The target is an archaeal phosphoribosyl-ATP pyrophosphatase, an enzyme of histidine biosynthesis. The site is a largely helical surface with a short loop, mixing charged and hydrophobic side chains.

Target sequence: MAESVILEEVFRVLEDRRIHPREGSYVSGLMAKGLRGILEKVSEEAGELVEAAEFKGEGEVVHEAADLIFHVMVLLAYKQIPLEKVFRELKERRKPR

Starting binder, a 63-residue miniprotein: QSDDREVFAEEFLRGLLSSKSALREAVRRGYLSAEEADELIEAFRQSPDEDTFERALDLIRRR

Predicted complex (target, then binder):
Amino acid sequence: MAESVILEEVFRVLEDRRIHPREGSYVSGLMAKGLRGILEKVSEEAGELVEAAEFKGEGEVVHEAADLIFHVMVLLAYKQIPLEKVFRELKERRKPR
Amino acid sequence: QSDDREVFAEEFLRGLLSSKSALREAVRRGYLSAEEADELIEAFRQSPDEDTFERALDLIRRR
Repeated sequence: MAESVILEEVFRVLEDRRIHPREGSYVSGLMAKGLRGILEKVSEEAGELVEAAEFKGEGEVVHEAADLIFHVMVLLAYKQIPLEKVFRELKERRKPR
Repeated sequence: QSDDREVFAEEFLRGLLSSKSALREAVRRGYLSAEEADELIEAFRQSPDEDTFERALDLIRRR
């Protein structure tokens, strides 16, 4: 519960950077490159996570996992897909009684 | 223009604290040297605490 709150808080900042672009902002700059630029970053971070999982330690895996999650959220914010829809999808998969 | 470094630092504060990509972007922008970024990435892996975060902010803001 508390951990999902941090993701939602970060996501709101990402949405703000889409709606109100700021000079100097990493997020606004990445979004300004367009969908392809964002997808390249997601692919890069996914590759770094794979490499960390095979050849590096727990700290590097955690770091790369966090970076991948962050950039997936940038993609969602860019495409105007609410983060909540991803949480709902995962919740539906649990098939509670 | 002189505000660009501070806007970047604020984003680092607000949501990019341990992001390798953000630190590497800081190098591309000249806010950090490659050596400083590598050291910060390693420090965050070992001790993701307030002191490490403030050190990163100090480095980014001083350039």

All structures and binding changes here are computed, not measured. Each variant mutates the parent sequence, the best binder so far. Residues belong to the binder unless marked as the target's.

## Variant 1

Where does Phe8Tyr + Lys20Arg + Arg45Gln stand against the parent sequence?

Result: Behind it in predicted binding. In the parent, Phe8 rests on target Tyr26, Lys20 pairs with target Glu48 and Glu64, and Arg45 with target Glu60. Glutamine gives up a charge, but the variant cannot be placed reliably, and no single mutation can be blamed.

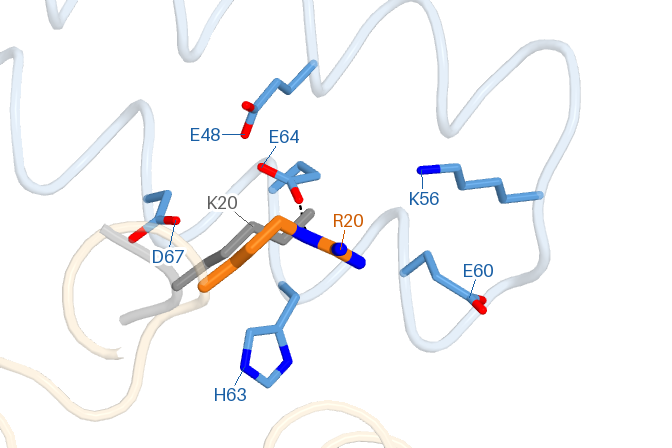
Lys20Arg near target Glu48 and Glu64, with the old side chain gray, the new one orange and target residues blue. The close-ups each come from a single predicted structure, whose polar contacts are dashed; a bond that most other predictions lack is treated as absent in the text.

## Variant 2

Can I order Leu16Phe without losing binding?

Result: Yes, predicted binding roughly holds, though the binding geometry is uncertain. Leu16, in a loop, only grazes target Phe70. A larger ring brings no evident gain, so leucine stays.

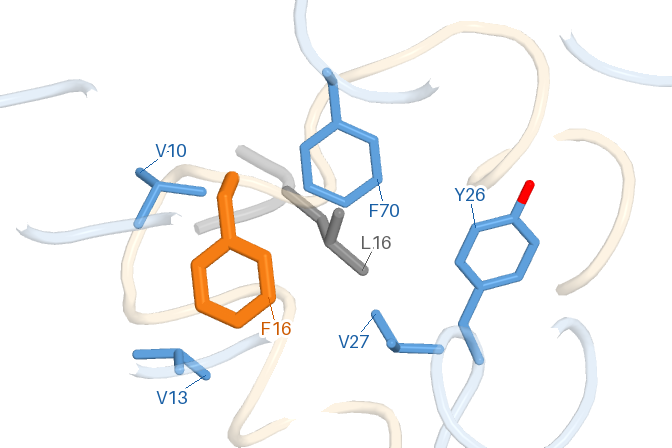
Leu16Phe near target Val13 and Phe70.

## Variant 3

Is Arg28Glu + Arg29Asp + Ile41Gln bad news for binding?

Result: Yes, predicted binding falls. Arg28 sits near the like-charged target Lys33, Arg29 hydrogen-bonds to the backbone of target Gly24, and Ile41 has no lasting contact. Losing that bond may outweigh any relief from repulsion.

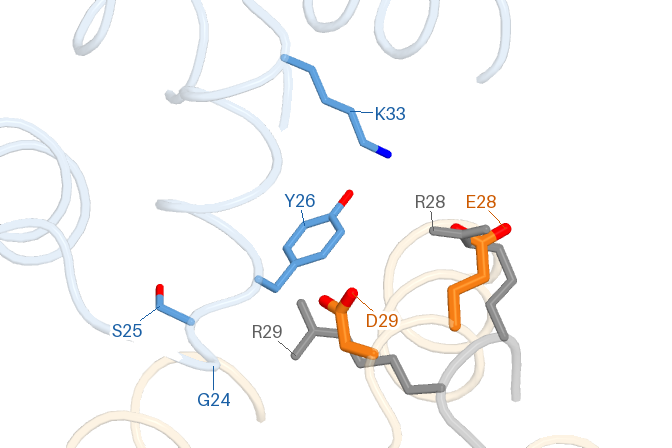
Arg28Glu and Arg29Asp near target Gly24 and Lys33.

## Variant 4

How does Leu16Ile + Arg29Glu + Arg45Thr compare with the parent sequence?

Result: It is predicted to bind less well. It removes the arginines that reach target Gly24 and Glu60 and reshapes the side chain beside target Phe70. Any of these could contribute.

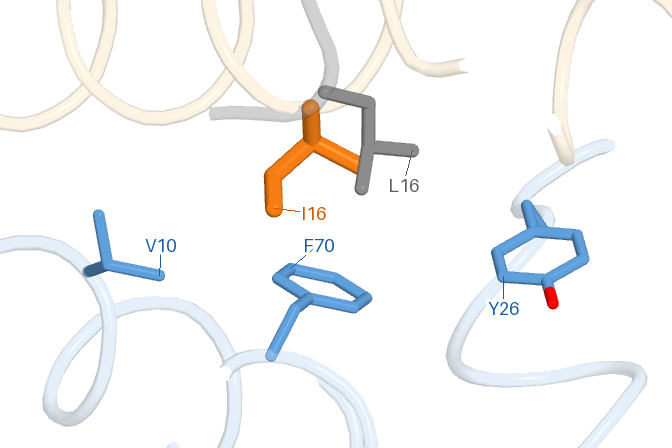
Leu16Ile, overlaid on the parent's pose, near target Val10 and Phe70.

## Variant 5

Can I make Glu25Arg and keep binding intact?

Result: No, binding is expected to drop. Glu25, on the second helix, lies against target Tyr26. Arginine may fit poorly there or repel the binder's neighboring arginines, though no dependable structure confirms either idea.

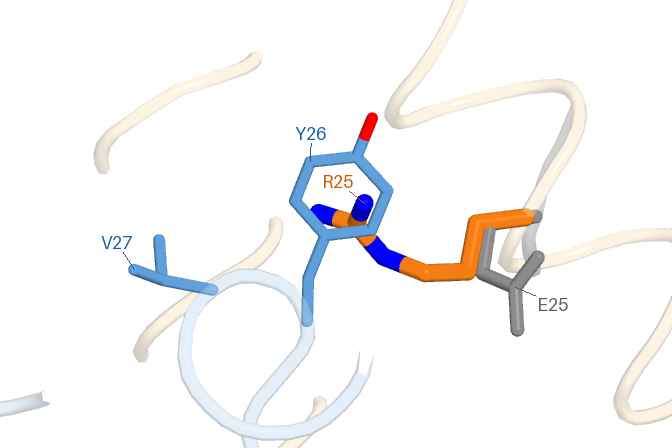
Glu25Arg, overlaid on the parent's pose, near target Tyr26 and Val27.

## Variant 6

Does Phe8Thr + Gly15Val + Glu25Val spell trouble for binding?

Result: Yes, modelled binding weakens. Phe8 and Glu25 both lean on target Tyr26, and short, branched replacements may suit these helical positions poorly. Gly15 makes no regular contact, but valine could strain its loop.

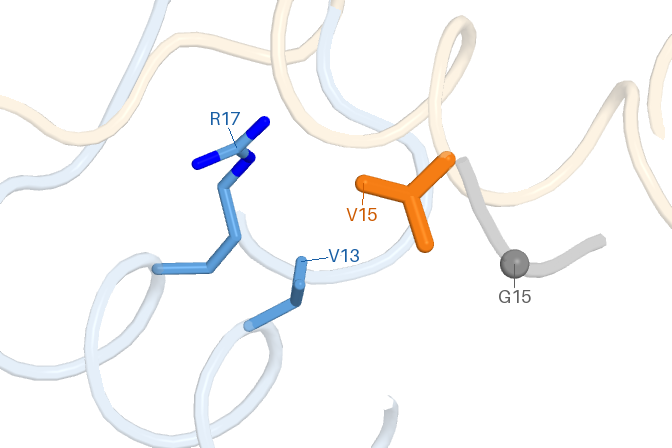
Gly15Val, overlaid on the parent's pose, near target Val13 and Arg17.

## Variant 7

Where does Glu10Arg stand relative to the parent sequence?

Result: Behind it, by prediction. Glu10, on the first helix, forms a salt bridge with target Arg22. Reversing the charge probably turns attraction into repulsion.

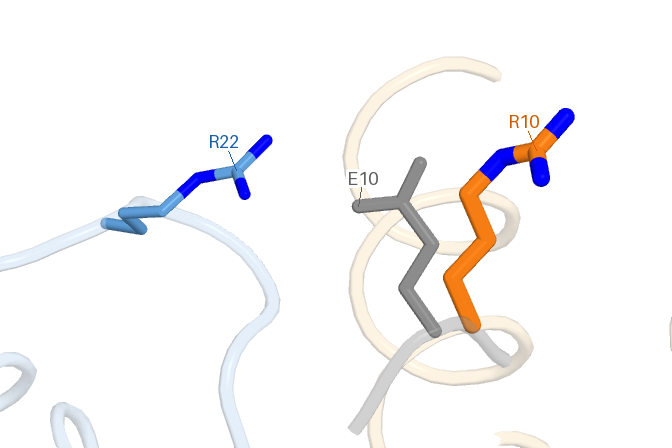
Glu10Arg beside target Arg22.

## Variant 8

Can I order Arg29His without worrying about binding?

Result: No, computed binding declines. Histidine is probably too short to keep arginine's hydrogen bond from the second helix to the backbone of target Gly24.

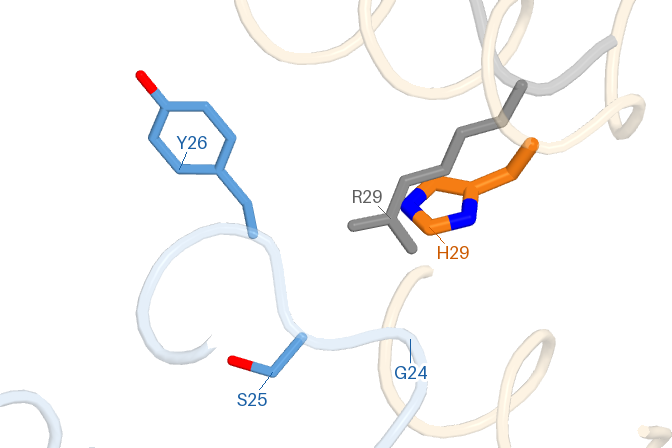
Arg29His near target Gly24, Ser25 and Tyr26.

## Variant 9

Is Glu11Tyr + Leu16Ile + Ser18His bad news for the binder?

Result: Yes, weaker binding is predicted. Glu11 forms a salt bridge with target Arg17 and hydrogen-bonds to the target's Ser25 and Tyr26 backbone. Leu16 and Ser18 only brush the target, so losing the carboxylate is the likeliest cause, though it is not tested alone.

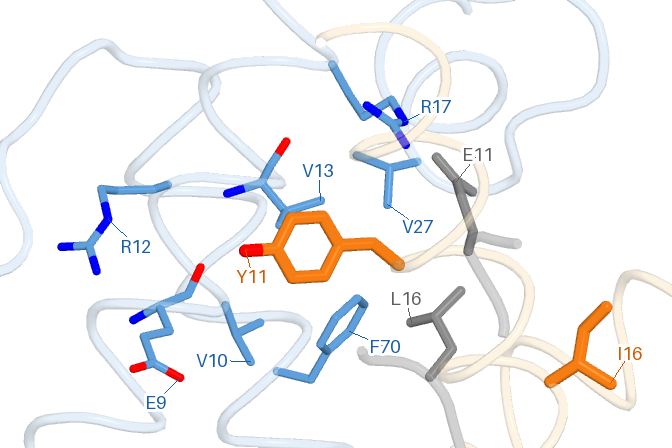
Glu11Tyr and Leu16Ile, overlaid on the parent's pose, near target Arg17 and Phe70.

## Variant 10

How does Glu25Ile rank against the parent sequence?

Result: Lower in predicted binding. A hydrophobic side chain might seem a natural partner for target Tyr26, yet isoleucine, like arginine, trails glutamate. The contacts alone do not explain this preference.

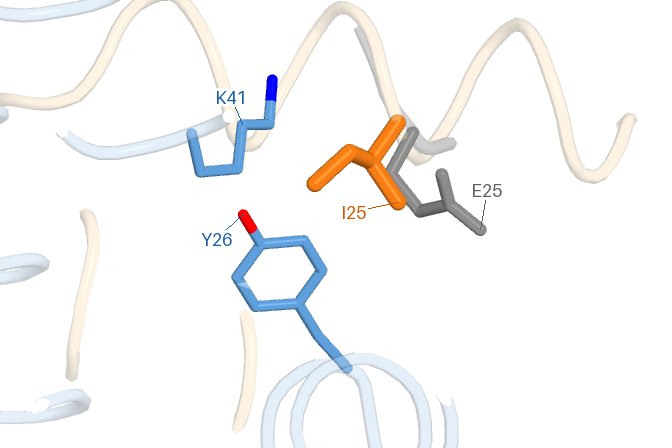
Glu25Ile, overlaid on the parent's pose, near target Tyr26 and Lys41.

## Variant 11

Can I order Phe8Leu without losing binding?

Result: Yes, binding is predicted to improve, and this becomes the parent sequence. Phenylalanine presses against target Tyr26, whereas leucine only skims target Gly24 and Tyr26. Elsewhere, Lys20 gains salt bridges to target Glu45 and Asp67, while Ser21 loses its hydrogen bond to that Glu45. The smaller side chain may let the binder settle differently.

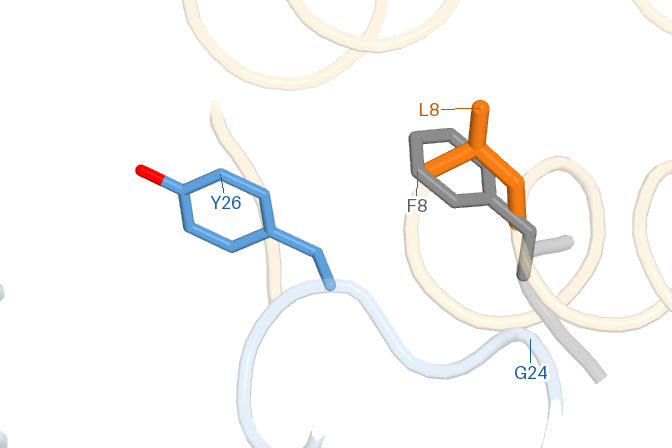
Phe8Leu near target Gly24 and Tyr26.

## Variant 12

Would Val7Pro + Lys20Asn + Ser21Tyr be bad news for binding?

Result: Yes, predicted binding falls sharply. Val7 nestles against the target loop at Arg22, Gly24 and Ser25, and proline could distort the first helix. Asparagine lacks the charge that Lys20 offers target Glu45, Glu48, Glu64 and Asp67, while tyrosine may crowd position 21. These effects cannot be separated.

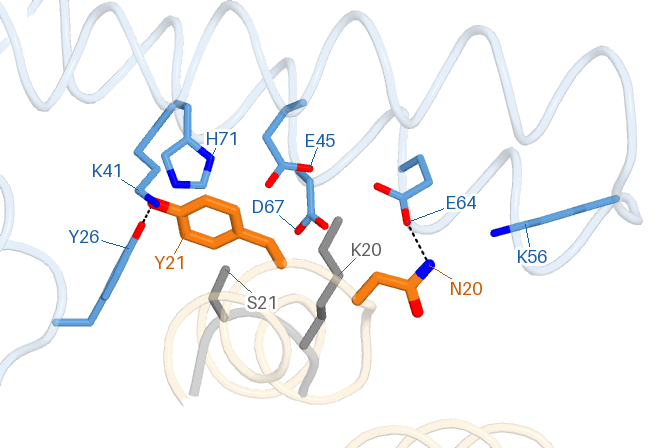
Lys20Asn and Ser21Tyr near target Glu45, Glu64, Asp67 and His71.

## Variant 13

Where does Asp4Ser + Glu25Ile + Arg45Glu stand against the parent sequence?

Result: Far behind in predicted binding. Arg45 now pairs with target Glu64 and lies against target Glu60, so glutamate would face other acids. Glu25Ile is already unfavorable alone, and the effect of replacing Asp4 beside target Glu23 is unclear.

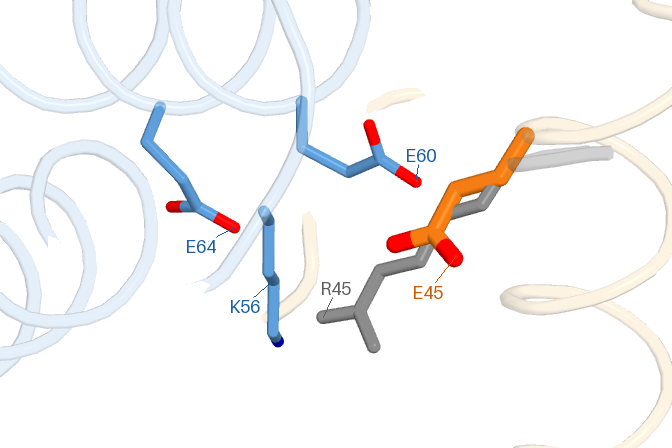
Arg45Glu, overlaid on the parent's pose, near target Lys56, Glu60 and Glu64.

## Variant 14

Can I make Arg29Lys and keep binding intact?

Result: No, a large drop is predicted. Lysine keeps the charge but loses the backbone hydrogen bond to target Gly24, which it hardly reaches. As with histidine, this suggests that arginine's length and guanidinium group matter.

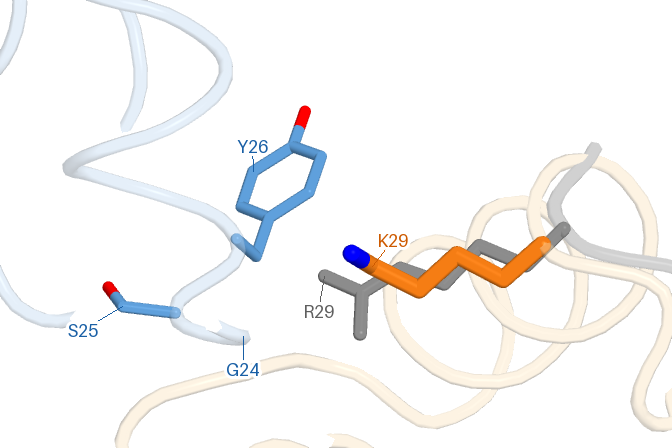
Arg29Lys near target Gly24, Ser25 and Tyr26.

## Variant 15

Is Leu17Val bad news for binding?

Result: No, it is good news for predicted binding, and the mutation is kept. In the binder's loop, leucine contacts target Tyr26 and Phe70, while valine retains only Tyr26. Ser21 now rests on that tyrosine too, although Arg24 approaches the like-charged target Lys41. Closer seating is possible, but the contacts do not clearly explain the gain.

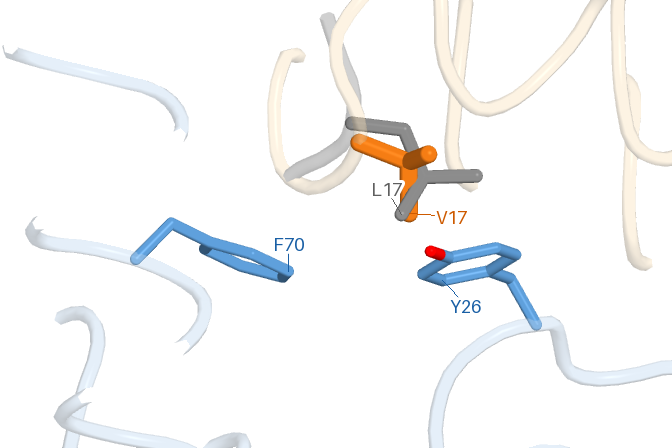
Leu17Val near target Tyr26 and Phe70.

## Variant 16

How does Ser2Pro + Ser21Ile + Phe53Thr compare with the parent sequence?

Result: It is ahead in predicted binding, and all three mutations carry forward. Ile21 keeps serine's contact with target Tyr26 and also fits against target Asp67 and His71. Pro2 grazes target Arg22, and position 53 still makes no steady contact. Arg24 and Arg45 are no longer close to target Lys41 and Lys56, respectively. Fuller packing by Ile21 is a plausible cause, but no variant isolates it.

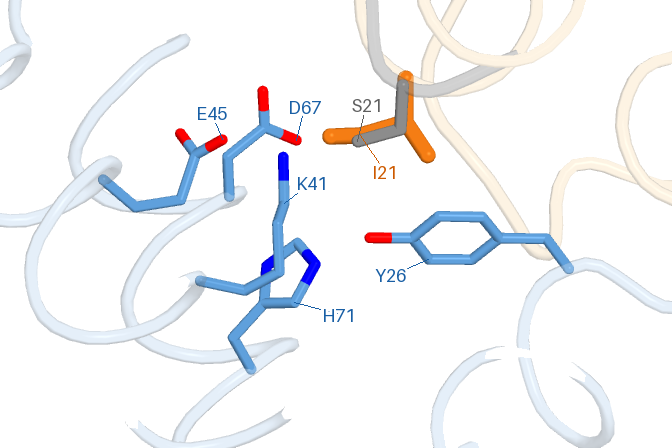
Ser21Ile near target Tyr26, Asp67 and His71.

## Variant 17

Can I order Asp4Pro without worrying about binding?

Result: Yes, binding is expected to stay about level, and the parent sequence is unchanged. Proline replaces a like-charge encounter with target Glu23 by packing, but gives up a backbone hydrogen bond to target Gly24. The effects may cancel.

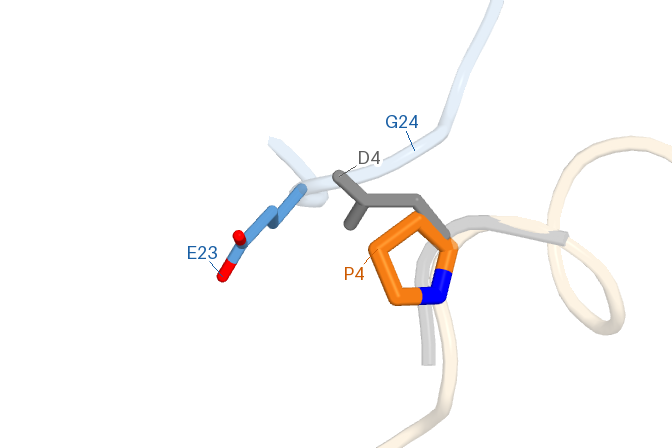
Asp4Pro near target Glu23 and Gly24.

## What does this target want from a binder?

The best design carries Ser2Pro + Phe8Leu + Leu17Val + Ser21Ile + Phe53Thr. It has a confidently modelled interface and is predicted to bind far better than the start.

Final sequence: QPDDREVLAEEFLRGLVSSKIALREAVRRGYLSAEEADELIEAFRQSPDEDTTERALDLIRRR

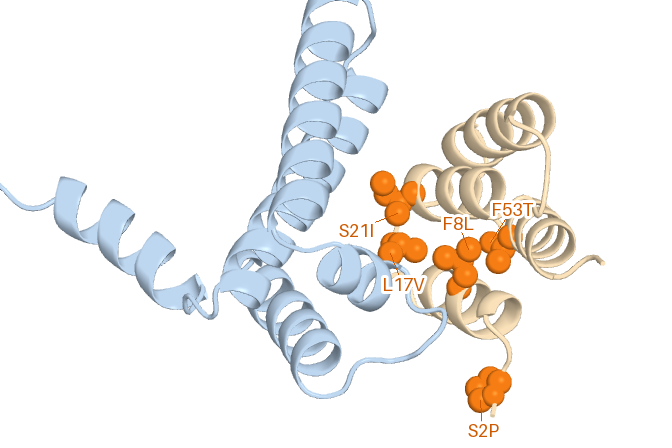
The final complex, with the target pale blue, the binder pale orange and mutated side chains as orange spheres.

The predictions favor matched charges: Glu10 and Glu11 facing target Arg22 and Arg17, and Lys20, Arg24 and Arg45 facing the target's acidic patch of Glu45, Glu48, Glu64 and Asp67. Along the target's loop, Val7 supplies packing, and position 29 favors arginine specifically for its backbone hydrogen bond.

Around target Tyr26, they favor modest aliphatic side chains (Leu8, Val17 and, less certainly, Ile21), with glutamate retained at position 25. Positions 4 and 16 show some tolerance. They disfavor reversing paired charges and replacing Glu25 or Arg29, even when the swap looks conservative. The combined mutations also argue against removing the charge of Glu11 or Lys20.